# An antibody Fv against a DeoR family fructose operon repressor

The target was the transcriptional repressor of the fructose operon, DeoR family, from Pseudomonadota, possibly just one domain of it.

Target sequence: MAEYFIRQFNVDKLILNAASIDVDRGLICTSSPVNASVARAMIDVSNRVIVVADHSKFTKSSLSVITRIEDVGVIVTDAGARGIIETVPEKLRKKFVIAH

Starting Fv, numbered sequentially along each chain: VH: EVKLLESGGGLVKPGGSLKLSCTASGISYLYGAMSWVRQIPEKRLEWVASIIGPSKAFYPDSVAGRFTISRDNVRNILYLQMSSLRSEDTALYYCARGKKAAYWGQGTLVTVSS VL: DIVMTQAAFSNPVTLGTSASISCRSTKSLDQPLANIQLYWYLQKPGQSPQLLIYQLDNLYSGVPNRFSSSGSGTDFTLRISRVEAEDVGVYYCAQNLNHRMTFGGGTKLEIK

In silico complex, binder last:
Amino acid sequence: MAEYFIRQFNVDKLILNAASIDVDRGLICTSSPVNASVARAMIDVSNRVIVVADHSKFTKSSLSVITRIEDVGVIVTDAGARGIIETVPEKLRKKFVIAH
Amino acid sequence: EVKLLESGGGLVKPGGSLKLSCTASGISYLYGAMSWVRQIPEKRLEWVASIIGPSKAFYPDSVAGRFTISRDNVRNILYLQMSSLRSEDTALYYCARGKKAAYWGQGTLVTVSS
Amino acid sequence: DIVMTQAAFSNPVTLGTSASISCRSTKSLDQPLANIQLYWYLQKPGQSPQLLIYQLDNLYSGVPNRFSSSGSGTDFTLRISRVEAEDVGVYYCAQNLNHRMTFGGGTKLEIK
């Protein structure tokens, strides 16, 4: 399964949908250990990593960890996330992009 | 917890061939990036091969066409098949894991000499 | 491929003072919407290289925070505050765009 997906991906850019983003711990998470393992392999082979998550994904849930916020290039979200982005350390705030 | 161990180095004559192995432990599934890096003692590090996924490989011009990287994901073994060896291929050969090369083995010595 | 250049030696430093090590690339390592793929390694005598900093300025697990890195484009600097005797070794910068990794020539850190 993971081998097939890696063969199909372009090494330049990965667009990844997060199940949750825990800003207090700085972690990006997915629903299961298997999904986390596949996501980590895809990140490891990609030059650019773009995470997409709407504001509802900014939770403290105990999901499987993919990676840390500092390890991705950018996180694209919506205007509903503006308040929680302001709680993120200043070094990491530049990674967040609000889209319409 | 991740351990890498290279083997298969030795003395070989110019024009000869050698196959290096790197065993990996502490990992359940091995689909990420792996690489081979060589070093002549007290000289710079030189990357010589990378593999991503099951078979997508990358090489510098200095070894392209002579070296082949491959992996056996069932046995968690990384290989470097070297052919048409030259004296300038003499080096300590490390395997490394991941795009950031956070884990390195201890190296296996390849000596190419008459 | 991108060539990485370092001076072979740092200026000798007194224990407890700061050191800087420079690295240059032949092409800009800047990427839109992506972390710069610049890495720093330390090779102590008789040992394999060890990762210090990844993707420009991220400290690898277990590395003391007196190590830091900065830069953009083609110019990069590793800084060590409060140099300790255990910091002796050769420091390598590297880039890893498209899995075609290239290393600088290494800079030997010397203590007075």

All structures and binding outcomes here were predicted, with no experimental measurements behind them.

## VL CDR3 and VH CDR3

The first candidate combined VL L33W and H99F, and the modeled complex suggested tighter binding than the starting design. VL Trp33 kept the leucine's contact with target Val74. VL His99 had touched target Val45 and hydrogen-bonded to its backbone, whereas Phe99 spread across Val11, Asp44, Val45 and Ser46. Broader packing may have outweighed the lost bond, though neither replacement was tested alone. Both were carried forward.

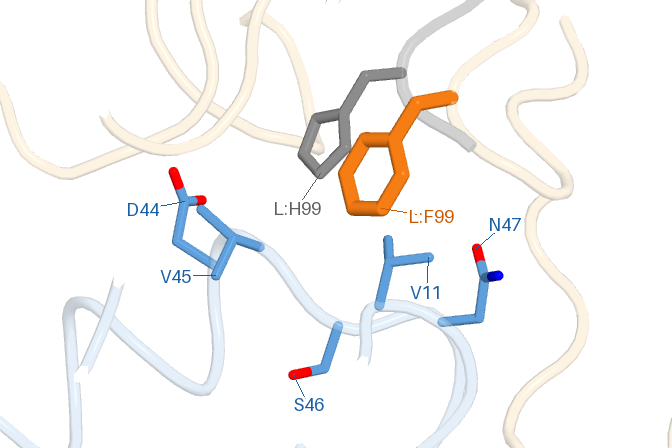
VL H99F beside target Val11 and Asp44 to Asn47, with the old side chain gray, the new one orange and target residues blue. In every panel, a dashed line is a polar contact in that particular model; a bond that most other predictions lack is treated as absent in the text.

Following VH G32T and K99P with VL A34T, the binder was expected to bind much less tightly than the best design so far. VH Lys99 had hydrogen-bonded to target Ile43, Asp44 and Ser46. Proline, with neither a backbone NH nor a side-chain amine to donate, merely rested against Asp44 and Val45. The threonines added no contacts, and VH Ala33 lost its bond to target Asp44.

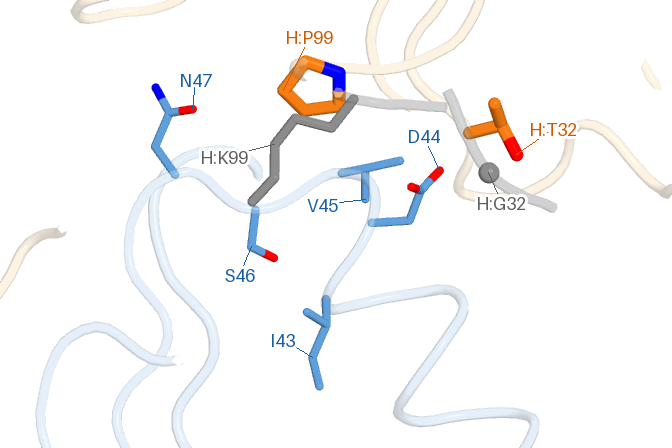
VH K99P and G32T near target Ile43 to Asn47.

Predicted binding after VL A34T and F99D deteriorated sharply. No reliable bound structure emerged, so any explanation was speculative. Aspartate would have put a negative charge where VL Phe99 had covered two target valines, close to the acidic Asp44.

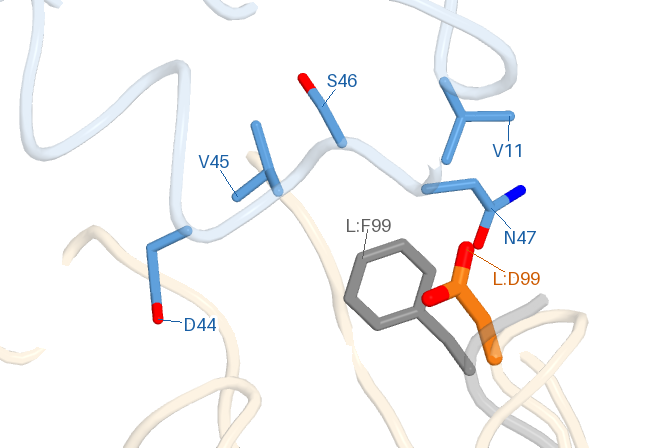
VL F99D, laid onto the earlier design's pose, beside target Val11 and Asp44 to Asn47.

With VH G98Y and VL A34S, the tentative prediction was greatly reduced binding. VL Ser34 stayed against target Arg48 and added a hydrogen bond to the Asn47 backbone. However, VH Tyr98 lost the glycine's glancing contact with target Asp44, and neighboring VH Lys99 lost its backbone bond to that residue. The bulky ring may have disturbed the loop.

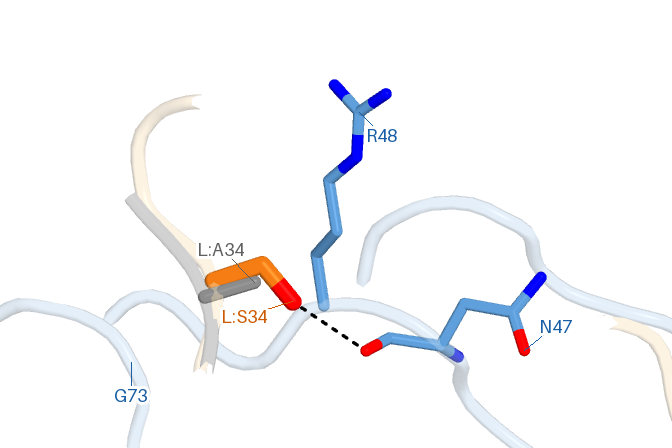
VL A34S near target Asn47, Arg48 and Gly73.

## VH CDR2 and the VL CDR1 and CDR2 loops

For VH I52L alone, the model suggested tighter binding. Isoleucine had packed against target Val11 and Val45, and leucine held both while also reaching Phe9. Branching one carbon farther from the backbone probably suited this hydrophobic patch. VL Phe99 also gained contact with target Asn47, and Leu52 joined the best design so far.

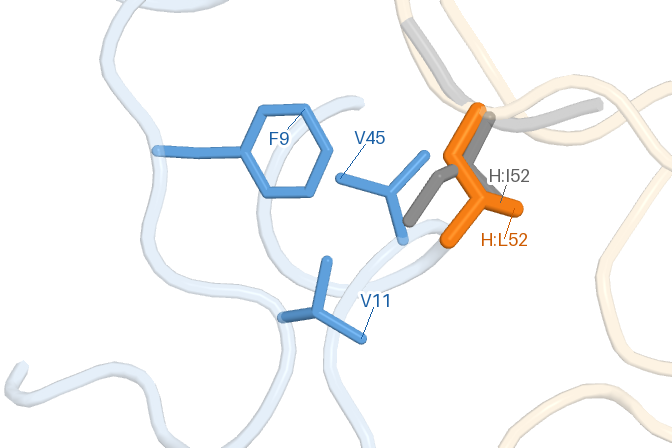
VH I52L beside target Phe9, Val11 and Val45.

After VH Y29L with VL W33Y and D57V, the next candidate was expected to bind less tightly. VL Trp33 by now covered target Ile50, Val74 and Val76, but the smaller tyrosine reached only Val74. VL Val57 gave up the aspartate's salt bridge to target Lys91, and either loss could have mattered. Neither residue at VH 29 made lasting contact.

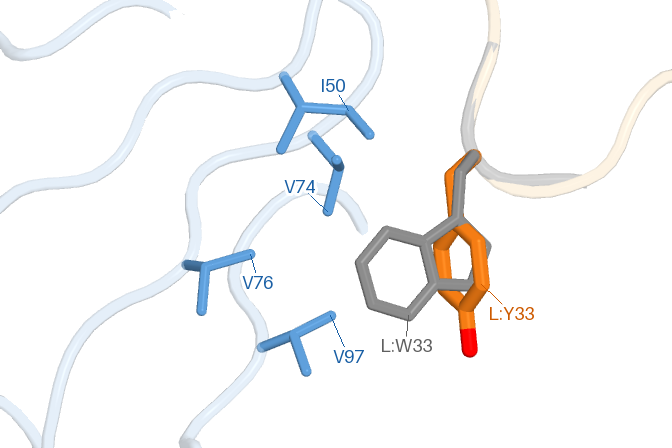
VL W33Y near target Ile50, Val74, Val76 and Val97.

Modeled binding after VH L52V and P54G with VL P32K weakened. The shorter VH Val52 kept target Val45 but fell short of Phe9 and Val11, plausibly costing hydrophobic burial. VH Gly54 exchanged the proline's packing on target Arg7 for a hydrogen bond between backbones. VL Lys32, like the proline before it, only grazed target Arg48.

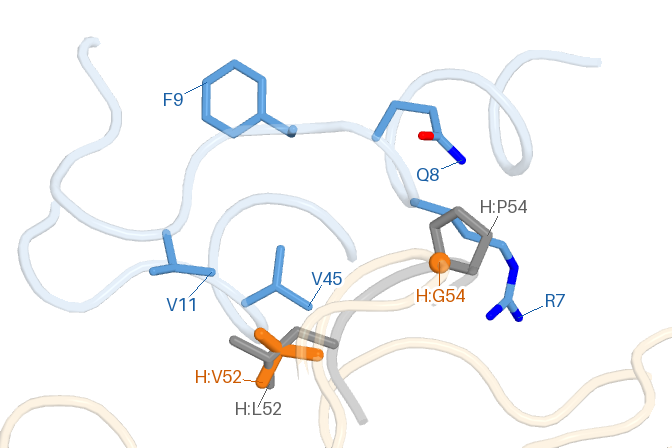
VH L52V and P54G near target Arg7, Gln8, Phe9, Val11 and Val45.

VL Q55K by itself drew a tentative prediction of much weaker binding. The glutamine had only brushed target Glu70 and Asp71. Lysine might seem a natural partner for these acids, but it bonded to the Asp71 backbone and formed no salt bridge. VL Asn35 gained a bond to target Val72, while VH Lys99 lost those to Ile43 and Ser46. Local gains may have come at the expense of the fit elsewhere.

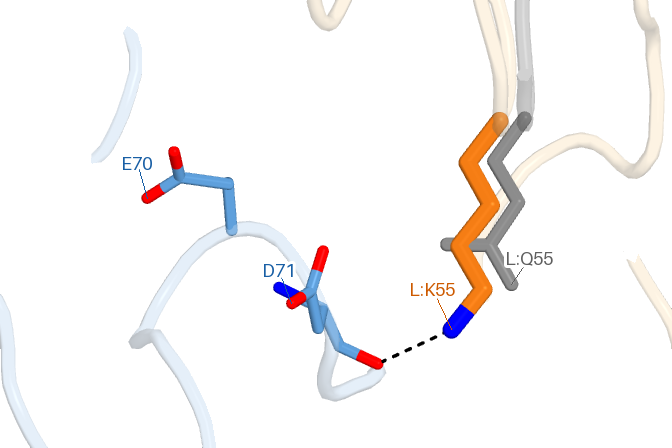
VL Q55K beside target Glu70 and Asp71.

With VH P54F and VL D57I, the modeled complex pointed to far looser binding. VH Phe54 left target Arg7, VL Ile57 could not keep the salt bridge to Lys91, and VH Tyr31 came away from Glu3 and Ile6. Neither new hydrophobic side chain found a partner to offset these losses.

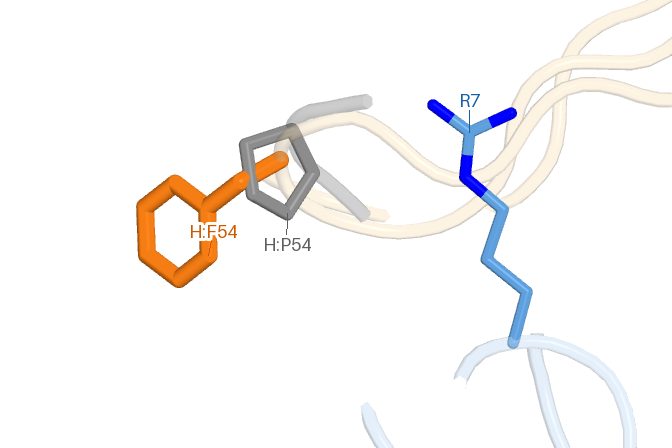
VH P54F near target Arg7.

Following VH L52M and VL Q55Y, the binder was predicted to hold the target less tightly. Methionine, though hydrophobic, retained only target Val45 of the leucine's three partners, suggesting that shape mattered here. VL Tyr55 packed against target Asp71 as VL Tyr54 stopped doing so. A new salt bridge from VH Lys100 to Asp71 apparently did not compensate.

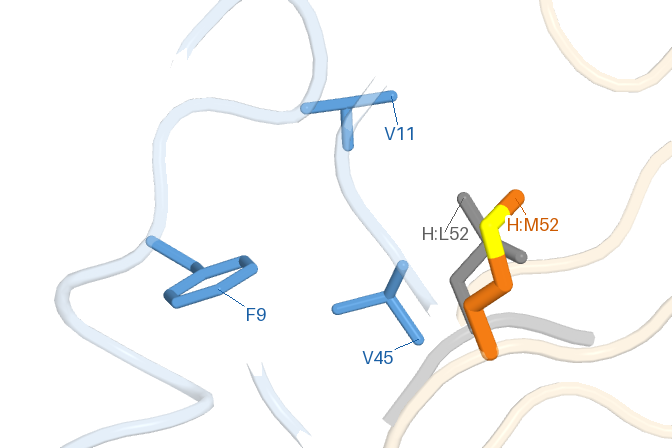
VH L52M beside target Phe9, Val11 and Val45.

Computed binding after VH G53S and VL P32M declined. VH Gly53 had skimmed target Ile6 and Val45, while serine made no stable contact, and VL position 32 remained at the fringe of target Arg48. VH Tyr31 and Pro54 lost their packing on target Glu3, Ile6 and Arg7, so even a small side chain may have shifted these loops.

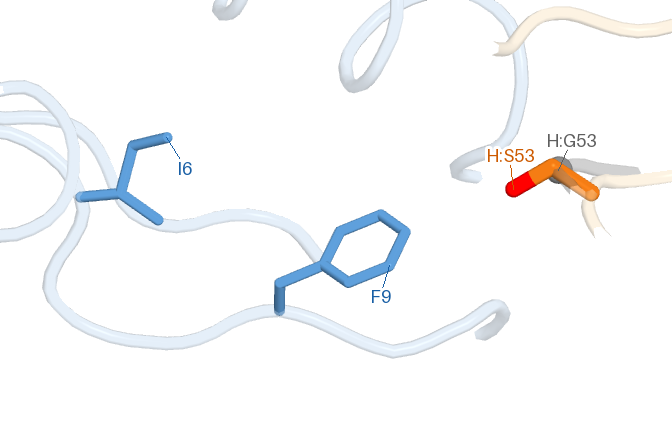
VH G53S near target Ile6 and Phe9.

For VH Y31R and G98H with VL D57E, the provisional prediction was a steep drop in binding. VH Arg31 abandoned the tyrosine's packing on target Glu3 and Ile6 and only grazed Val45. VH His98 found no partner, and VL Glu57 moved the salt bridge from target Lys91 to Lys94. With several other contacts also gone, no single cause stood out.

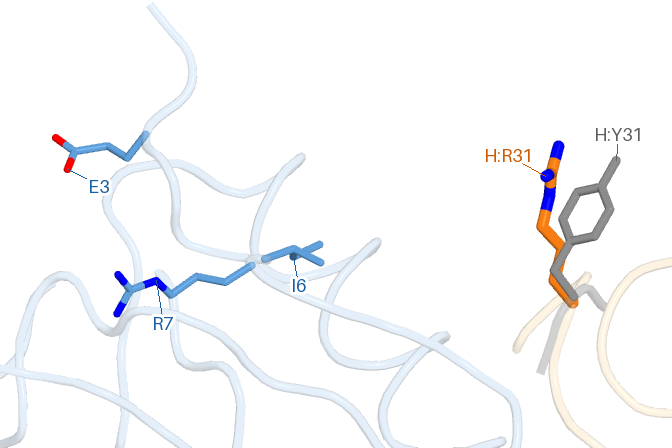
VH Y31R near target Glu3, Ile6 and Arg7.

The next candidate restored two starting residues through VH L52I and VL W33L, and its model suggested looser binding. VH Ile52 touched only target Val45, and VL Leu33 only Val74. Both hydrophobic contact areas had shrunk, consistent with leucine and tryptophan covering them more fully.

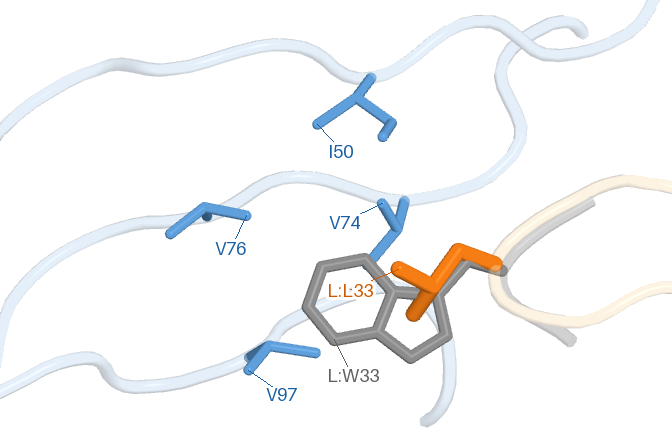
VL W33L near target Ile50, Val74, Val76 and Val97.

## VH CDR3 and CDR1 at the Asp44 helix

After VH G98K alone, the binder was expected to bind far less tightly. Despite its opposite charge, the lysine got no more than the glycine's faint contact with target Asp44. VH Lys100 gained a salt bridge to target Asp71, but VH Tyr31 lost Glu3 and Ile6, and VH Leu52 lost Val11. Together with the tyrosine and histidine candidates, this suggested little room for a large side chain at VH 98.

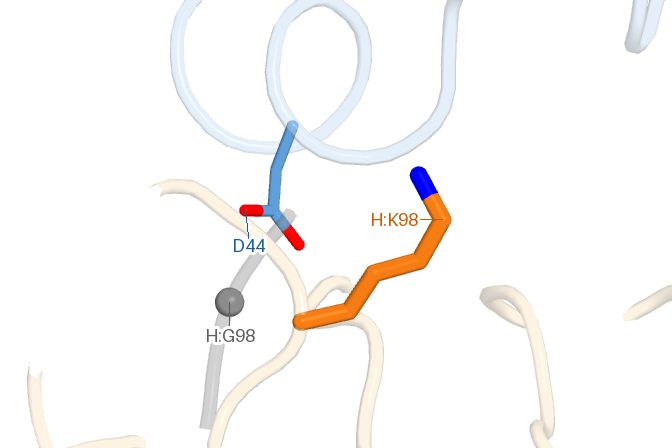
VH G98K beside target Asp44.

Predicted binding after VH S28D and A33N with VL P32H improved. Where VH Ser28 had made no lasting contact, Asp28 formed a salt bridge with target Arg40 and a backbone hydrogen bond to Ser37. VH Asn33 kept the alanine's backbone bond to target Asp44 and added packing, while VL His32 only skimmed Arg48.

The previously idle VH Tyr29 also settled onto target Ser37, Arg40 and Ala41. This wider hold on the helix probably outweighed the loss of VH Tyr31 and Pro54 contacts with target Glu3, Ile6 and Arg7. Their individual contributions unresolved, all three replacements entered the best design so far.

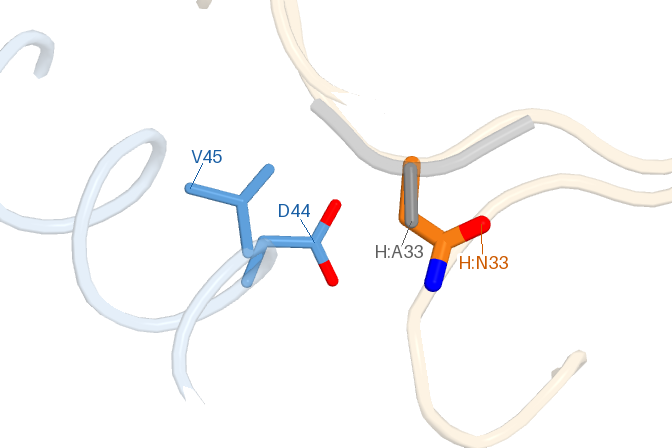
VH A33N beside target Asp44 and Val45.

## The CDR1 and CDR2 loops of both chains

With VH Y29F and VL A34E and N35Y, the tentative forecast was much weaker binding. VH Tyr29 had hydrogen-bonded to target Asp44, and phenylalanine, lacking the hydroxyl, lost contact with the helix altogether. VL Tyr35 traded the asparagine's bonds to target Glu70 and Lys95 for packing on Val72 and Gly73. VL Glu34 lay against target Arg48 without forming a salt bridge. Lost polar anchors on both chains were a plausible cause.

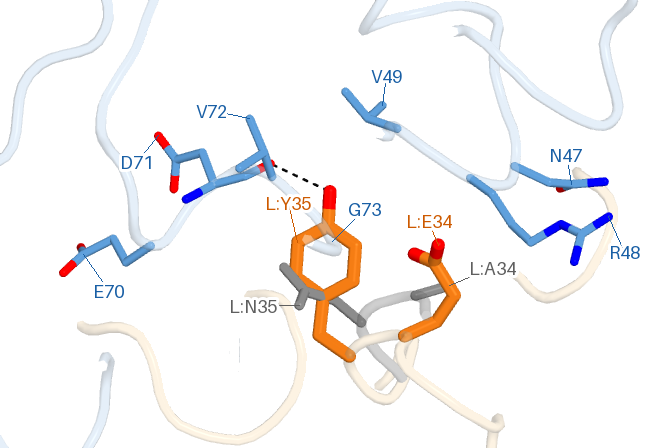
VL N35Y and A34E near target Asn47 to Val49 and Glu70 to Gly73.

For VH D28S and P54F with VL W33V, the model suggested a large loss of binding. VH Ser28 gave up target Ser37 and Arg40, and VH Tyr29 lost its packing there too, hinting that the aspartate helped seat it. VL Val33 forfeited the tryptophan's contacts with target Val74, Val76 and Val97 and merely brushed Lys94. VH Phe54 touched target Arg7 instead of Phe5.

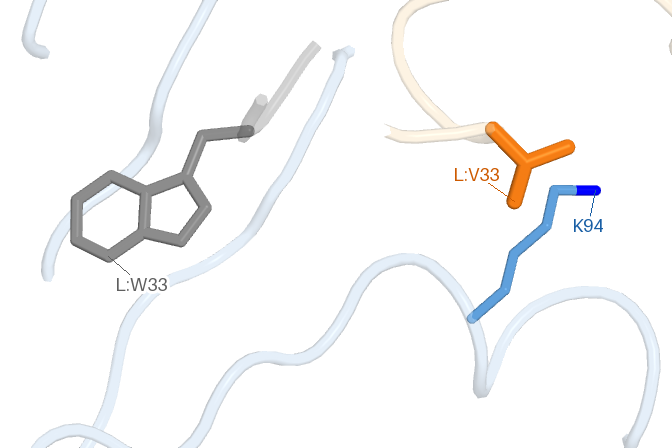
VL W33V near target Lys94, with the old binder laid onto the new pose.

Following VH L52R and G53D with VL Y54L, the binder was predicted to bind far less tightly. The complex was too uncertain for contacts to be assigned. The replacements would have put two charges by a hydrophobic patch and removed the framework residue VL Tyr54, which had hydrogen-bonded to target Arg68, Glu70 and Asp71.

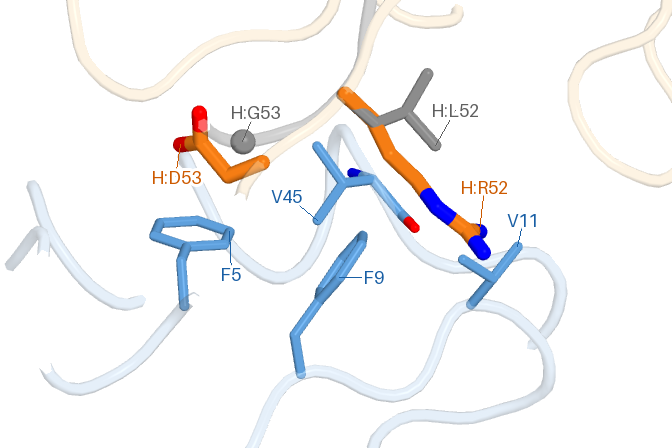
VH L52R and G53D, laid onto the earlier design's pose, near target Phe5, Phe9, Val11 and Val45.

## What this target wants from a binder

The best design overall carried VH S28D, A33N and I52L with VL P32H, L33W and H99F. It was predicted to bind far better than the starting Fv, with a confidently modeled interface.

Final sequence: VH: EVKLLESGGGLVKPGGSLKLSCTASGIDYLYGNMSWVRQIPEKRLEWVASILGPSKAFYPDSVAGRFTISRDNVRNILYLQMSSLRSEDTALYYCARGKKAAYWGQGTLVTVSS VL: DIVMTQAAFSNPVTLGTSASISCRSTKSLDQHWANIQLYWYLQKPGQSPQLLIYQLDNLYSGVPNRFSSSGSGTDFTLRISRVEAEDVGVYYCAQNLNFRMTFGGGTKLEIK

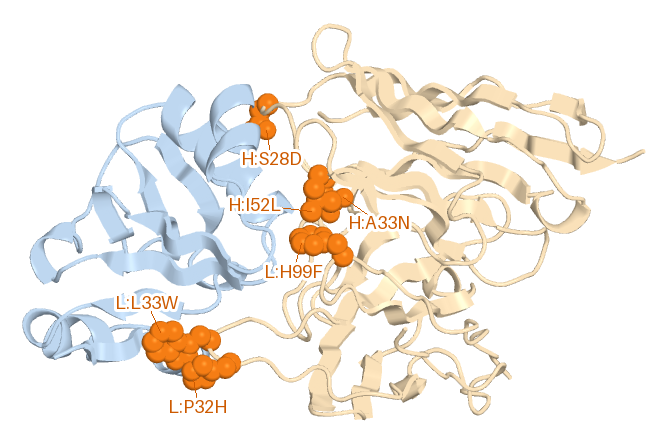
The final complex, with the target pale blue, the binder pale orange and side chains that differ from the start as orange spheres.

The predictions favored well-fitted hydrophobic side chains on two target patches: VH Leu52 and VL Phe99 around Phe9, Val11 and Val45, and VL Trp33 over Val74, Val76 and Val97. VH Tyr31 and Pro54 added packing at the target's N-terminus.

Around these, the models favored specific polar partners. An acid at VH 28 met target Arg40, while VH Tyr29, Asn33 and Lys99 converged on Asp44. VL Asn35 and Tyr54 bonded to the target's Glu70 region, VL Asp57 to Lys91, and VL Asn98 to Asn47.

The predictions argued against replacing the glycines at VH 53 and 98, shrinking VL Trp33, putting charges on the hydrophobic patches, or adding lysine simply because a target acid lay nearby. Only VH I52L, VH G98K and VL Q55K were tested singly, so the other preferences remained less certain.